Changing a nanobody against a bacterial acyl carrier protein

The target was a bacterial acyl carrier protein, a small protein of the kind that carries growing acyl chains between enzymes. Its site was a largely helical surface where acidic side chains surrounded a hydrophobic patch.

Target sequence: MISDRELEKKILNVLEEEFELDPEDLKPEANLYEDLGLDSLDAVDMVVALEKAFGMKFTNQEALREVRTIADLFKLLKEIRDANIDAVSKNSSS

Starting nanobody: EVQLVESGGGLVQTGDSLRLSCAASGSSFSSYTFAWFRQAPGKQRELVARVDNSGSTRYADFAKVRFTISRDTAKQTVYLQMSSLRPEDTAVYYCAVDYEYDVYWGQGTQVTVSS

Residues are numbered sequentially along each chain, not by an antibody scheme. All structures and outcomes here were computed, with each design judged at its predicted interface, and none was measured.

At the start, the binder's three CDR loops gathered around the target's Asp39, Ser40, Leu41 and Asp42, while its framework lay against Val44, Asp45 and Glu51. Each round was compared with the parent, the best design up to that point.

1. V103L lengthened a CDR3 valine that rested against the target's Ser40 and Leu41. Predicted affinity decreased, and the parent stayed. The variant could not be placed reliably, so its contacts were unknown, but leucine may have been too long for this spot.

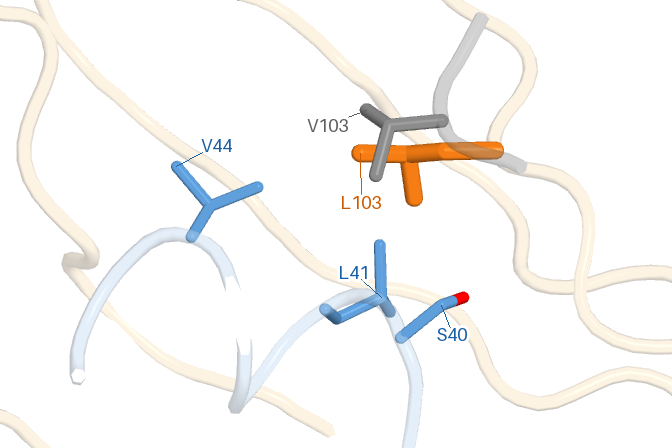
V103L near the target's Ser40, Leu41 and Val44, with the old side chain gray, the new one orange and target residues blue. Each close-up shows one of several predicted models, with close polar atoms joined by dashes; the text follows the consensus of the predictions, so the two can differ.

2. T33S/D98R altered a CDR1 threonine touching the target's Leu41 and a CDR3 aspartate that hydrogen-bonded to Ser40 and lay against Leu41 and the like-charged Asp39. Computed binding went down, and both changes were dropped. No dependable pose emerged. Arginine might seem suited to an acidic target, but it could have cost the bond to Ser40.

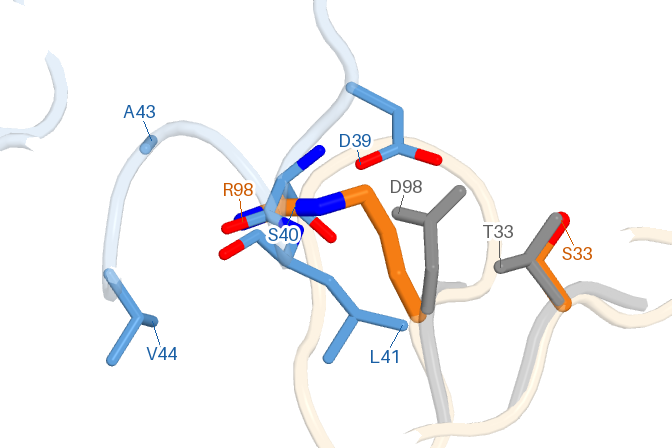
T33S/D98R overlaid on the parent's pose, near the target's Asp39, Ser40 and Leu41.

3. R50T/V103L removed a CDR2 arginine salt-bridged to the target's Asp39 and Asp42, and again lengthened the valine beside Ser40 and Leu41. The pair came out behind in the prediction and was set aside. Its placement was uncertain, and since V103L alone had fared similarly, little could be learned about Thr50.

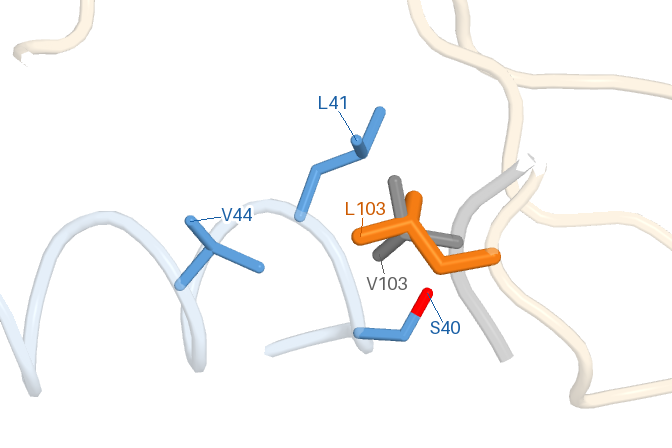
V103L overlaid on the parent's pose, beside the target's Ser40, Leu41 and Val44.

4. R50H/V103T replaced the same two residues, the arginine bridging the target's Asp39 and Asp42 and the valine against Ser40 and Leu41. Predicted affinity increased greatly, and this became the parent. His50 hydrogen-bonded to Asp39 and leaned on Leu41, while Thr103 hydrogen-bonded to Ser40, although the binder's Thr33 drew back from Leu41. Histidine probably suited a spot both polar and greasy, and threonine added a hydroxyl while keeping valine's shape. This round could not divide the credit.

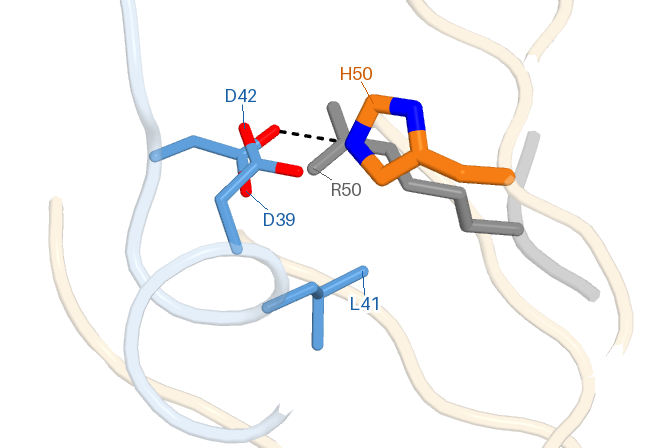
R50H with the target's Asp39, Leu41 and Asp42.

5. V97I/D102H changed two CDR3 residues that only grazed the target, at Leu41 and Ser40 respectively. Computed binding fell sharply, and the parent was kept. With no trustworthy pose, the contacts offered no explanation.

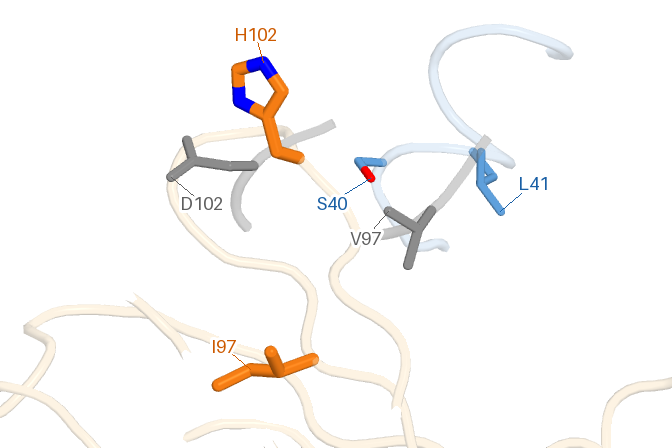
V97I/D102H near the target's Ser40 and Leu41.

6. H50V/D98R replaced the histidine touching the target's Asp39 and Leu41, and the aspartate now bonded to both the side chain and backbone of Ser40. The pair was computed to be strongly unfavorable and was discarded. The docking was unresolved, but valine cannot make histidine's hydrogen bond, and arginine could hardly have copied aspartate's hold on Ser40.

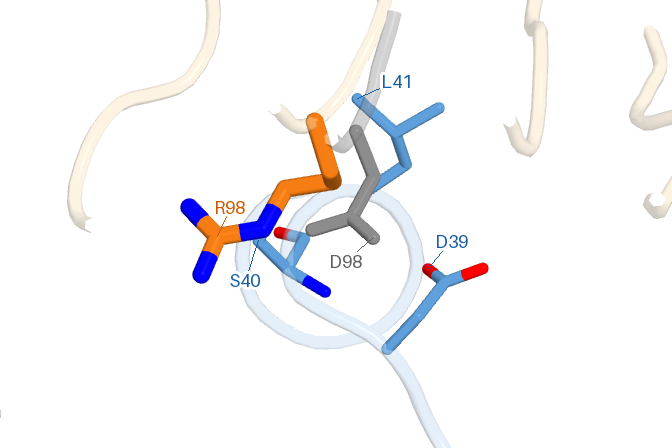
D98R overlaid on the parent's pose, by the target's Asp39, Ser40 and Leu41.

7. F34W/T103Y enlarged a CDR1 phenylalanine that brushed the target's Leu41 and the threonine bonded to Ser40. The variant came out far behind in the prediction, leaving the parent in place. It had no convincing pose. Either larger side chain might have crowded its surroundings.

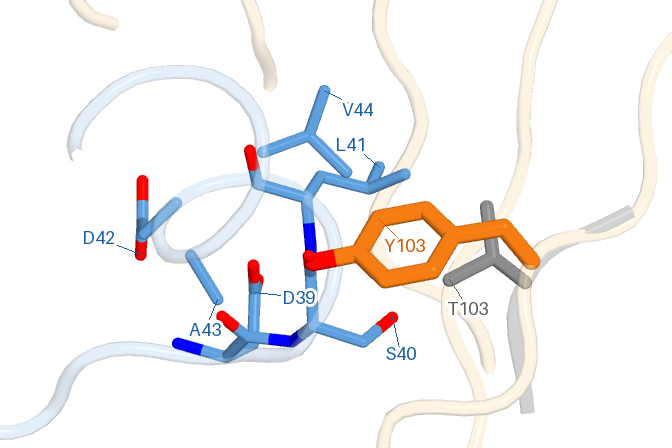
T103Y overlaid on the parent's pose, with the target's Asp39 through Val44.

8. A96V/V97I added bulk to two residues at the base of CDR3, each in marginal contact with the target's Leu41. Predicted affinity decreased steeply, and neither was kept. The complex could not be modelled with confidence. V97I was shared with round 5 but was never tried alone, so it remained only a suspect.

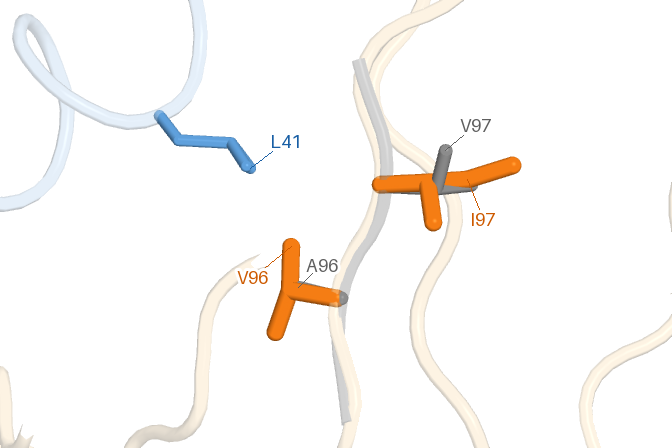
A96V/V97I overlaid on the parent's pose, next to the target's Leu41.

9. T33H/N53S changed a threonine now only skimming the target's Asp39 and Leu41, and a CDR2 asparagine with no consistent target contact. Computed binding went up, and both were carried forward. His33 lay against Asp39 and hydrogen-bonded to it, and the binder's His50 and Tyr101 also settled against that aspartate. Ser53 made no lasting contact. The fuller enclosure of Asp39 was a plausible cause, though neither change was tested separately.

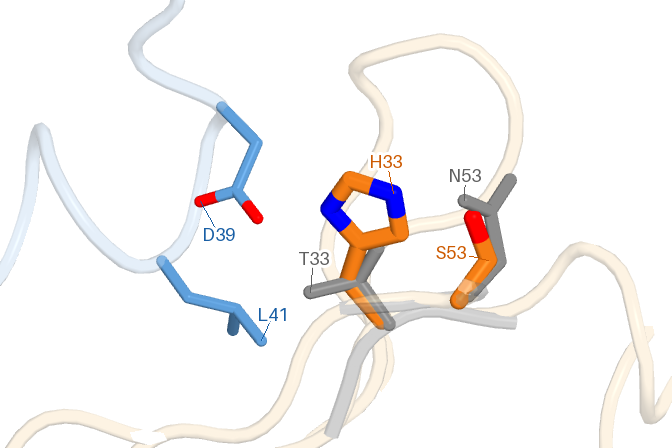
T33H/N53S with the target's Asp39 and Leu41.

10. Y101D put an acid in place of a CDR3 tyrosine that lay against the target's Tyr33 and Asp39. It was computed to be highly unfavorable, and the parent stood. No reliable pose was found, but repulsion between the new carboxylate and Asp39 was a reasonable guess.

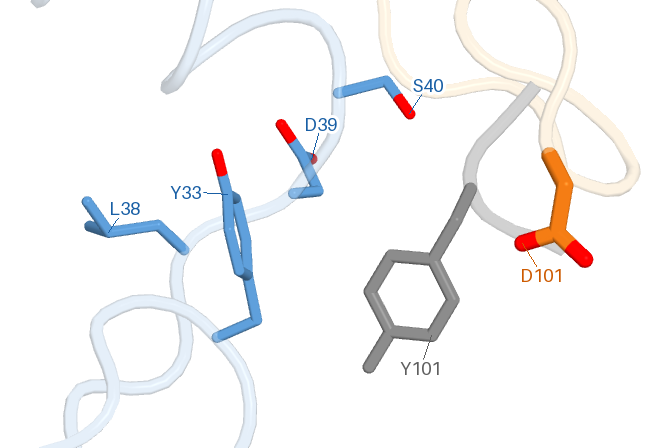
Y101D near the target's Tyr33, Leu38, Asp39 and Ser40.

11. Y101G removed that same side chain from the target's Tyr33 and Asp39 altogether. The variant came out ahead in the prediction and became the parent. Gly101 only brushed Ser40, so new contacts did not explain the gain. Glycine may have let the loop relax. The ring was evidently dispensable, suggesting that the trouble in round 10 came from the aspartate itself.

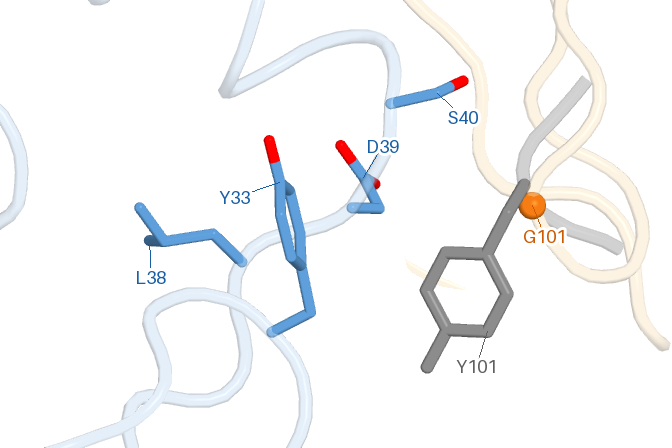
Y101G near the target's Tyr33, Leu38, Asp39 and Ser40.

12. H50V/D102N exchanged the histidine against the target's Asp39 and Leu41 and an aspartate at the fringe of Ser40. Predicted affinity decreased greatly, so the parent remained. The pose was in doubt. As in round 6, losing the histidine's bond to Asp39 may have contributed.

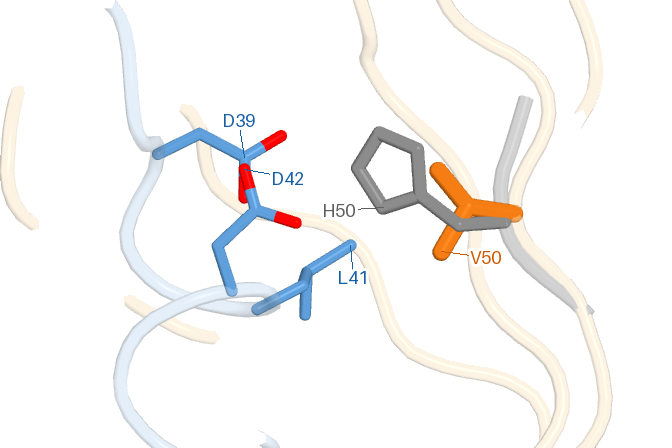
H50V overlaid on the parent's pose, with the target's Asp39, Leu41 and Asp42.

13. A96P/T103S altered the alanine just reaching the target's Leu41 and the threonine bonded to Ser40. Computed binding went far down, and the pair was dropped. The binder found no settled position. Serine retained a hydroxyl, so proline may have distorted the backbone, or threonine's methyl may have mattered.

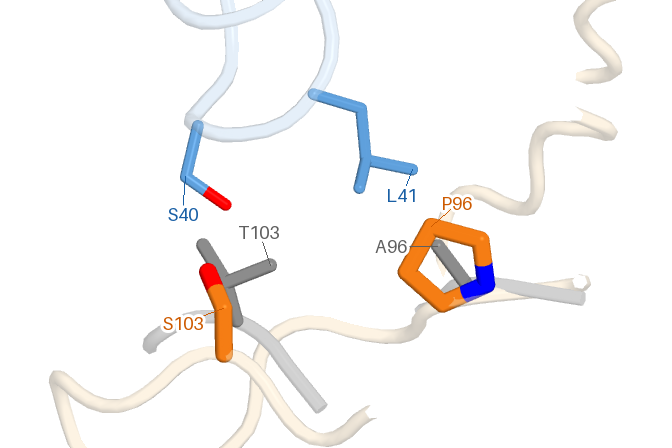
A96P/T103S overlaid on the parent's pose, near the target's Ser40 and Leu41.

14. H50Y/R58W put large aromatics at two CDR2 positions. His50 had touched the target's Asp39 and Leu41, while Arg58 had formed salt bridges with Asp42 and Asp45, rested on Phe19 and bonded to the Glu18 backbone. The variant came out well behind in the prediction and was not kept. It docked differently, with Tyr50 bonding to Asp45 and contacting Leu41, Val44 and Val48, and Trp58 bonding to Glu51 and contacting Val47, Val48 and Gln61. These contacts apparently could not replace the original polar network.

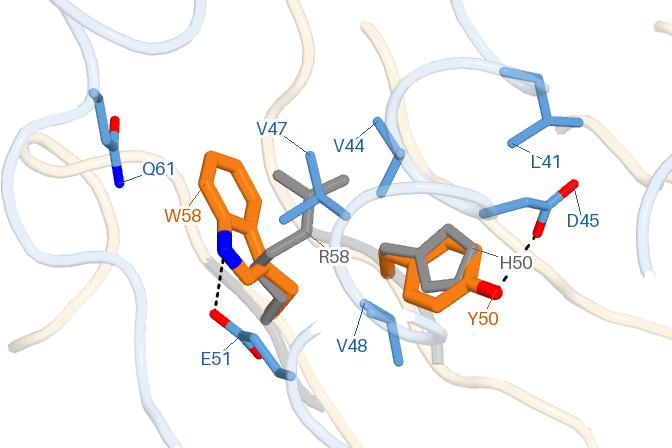
H50Y/R58W, with the old binder overlaid on the new pose, among the target's Leu41, Asp45, Val48 and Glu51.

15. H50R restored the starting arginine in place of the histidine against the target's Asp39 and Leu41. Predicted affinity decreased sharply, and His50 stayed. Arg50 regained its salt bridges with Asp39 and Asp42, and the binder's Asp102 gained a backbone hydrogen bond with Ser40. However, position 50 no longer leaned on Leu41, and the binder's His33 lost its hold on Asp39. This single change suggested that fitting alongside His33 and against Leu41 mattered more than a positive charge.

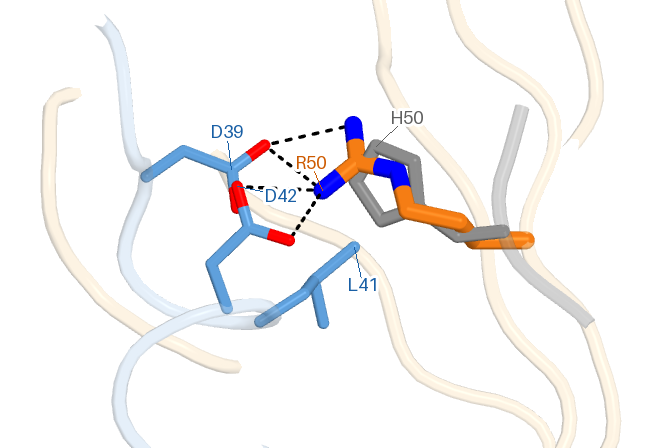
H50R with the target's Asp39, Leu41 and Asp42.

16. F34S/G101A shrank the phenylalanine at the edge of the target's Leu41 and added a methyl to the glycine near Ser40. The pair was computed to be unfavorable, and the parent was retained. Both contacts stayed just as faint and so did not account for the loss. The nanobody's own core or loop shape may have suffered.

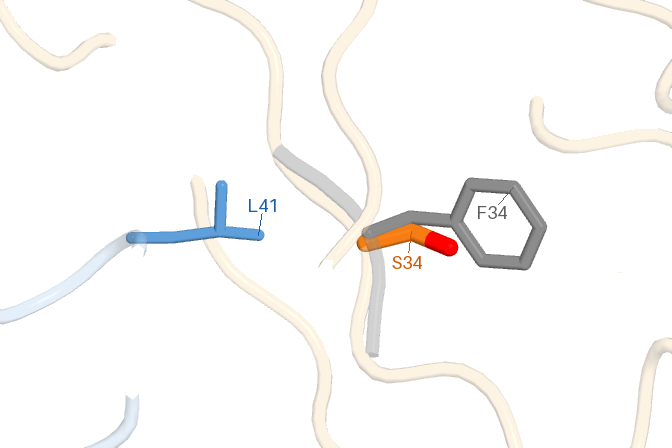
F34S beside the target's Leu41.

17. H50Y/D98R replaced the histidine bonded to the target's Asp39 and the aspartate bonded to Ser40, both also touching Leu41. Computed binding dropped heavily, and neither change survived. In a different pose, Tyr50 bonded to Asp45 and met the hydrophobic patch, while Arg98 formed salt bridges with Glu18, Asp42 and Asp45 and lay against Phe19 and Leu41. Charge pairing elsewhere seemingly did not compensate for leaving Asp39 and Ser40.

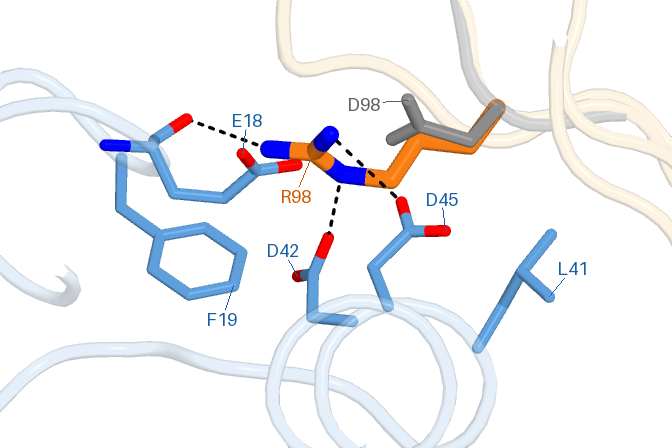
D98R, with the old binder overlaid on the new pose, among the target's Glu18, Phe19, Leu41, Asp42 and Asp45.

18. A35V/R58N enlarged a CDR1 alanine set against the target's Leu41 and replaced the arginine spanning Glu18, Phe19, Asp42 and Asp45. The variant finished far behind in the prediction and was discarded. Its pose was unreliable. Asparagine lacked arginine's charge and reach, and valine may have crowded Leu41.

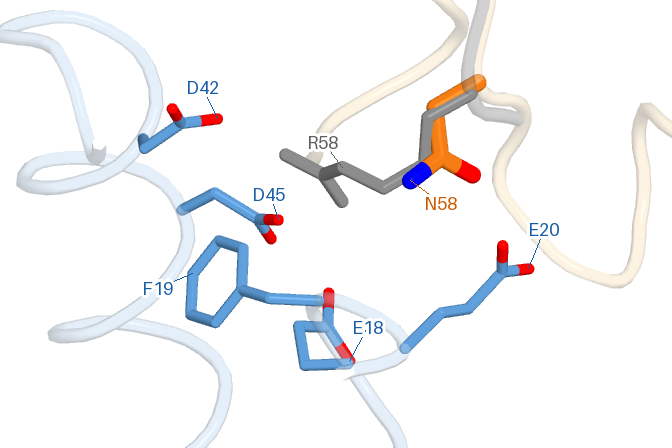
R58N overlaid on the parent's pose, near the target's Glu18, Phe19, Asp42 and Asp45.

19. R58V/A96L changed that same arginine, with its bridges to the target's Asp42 and Asp45, and the alanine grazing Leu41. Predicted affinity decreased greatly, and the parent held. No credible pose resulted. Lost salt bridges were a possible cause, as with the other replacements of Arg58, though each had a companion change.

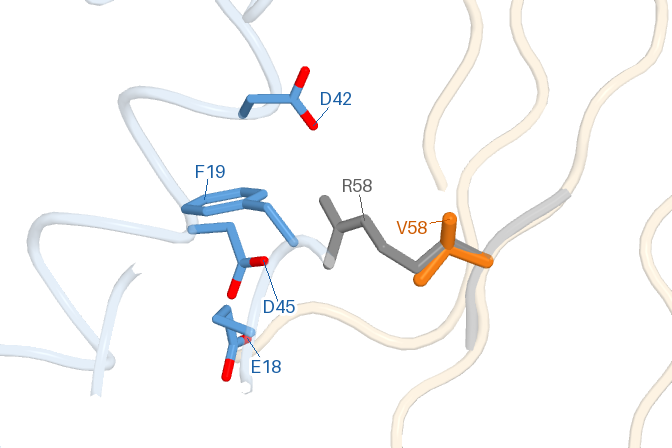
R58V overlaid on the parent's pose, near the target's Glu18, Phe19, Asp42 and Asp45.

The best design overall came from round 11 and carried T33H/R50H/N53S/Y101G/V103T. Its interface was modelled with confidence, and its predicted affinity was far above that of the starting nanobody.

Final nanobody: EVQLVESGGGLVQTGDSLRLSCAASGSSFSSYHFAWFRQAPGKQRELVAHVDSSGSTRYADFAKVRFTISRDTAKQTVYLQMSSLRPEDTAVYYCAVDYEGDTYWGQGTQVTVSS

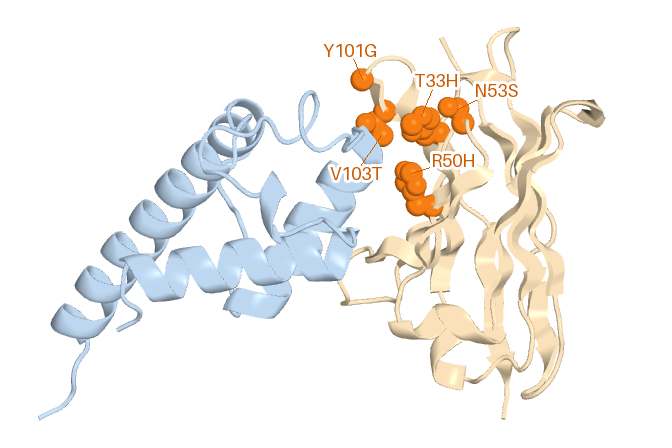
The whole final complex, with the target pale blue, the binder pale orange and side chains that differ from the start as orange spheres.

The predictions favored a binder that surrounded the target's Asp39, Ser40 and Leu41 with compact polar side chains. Histidines at binder positions 33 and 50 hydrogen-bonded to Asp39, with His50 also covering Leu41 alongside the small Ala35. Asp98 and Thr103 held Ser40, despite Asp98's closeness to another acid, and glycine did best at 101. The long, positive Arg58 reached the target's Asp42 and Asp45. In the framework, aromatic Phe37 and Trp105 covered Val44, Leu47 lay against Asp45, and polar Gln44 and Glu46 met Glu51 and Lys52.

The predictions disfavored arginine at binder position 50, an acid at 101 and leucine at 103. On the weaker evidence of paired changes, they also argued against arginine at 98, replacing Arg58 or Phe34, and adding bulk at 35, 96 or 97. Although the target was acidic, well-placed hydrogen bonds and a close fit were favored over added positive charge.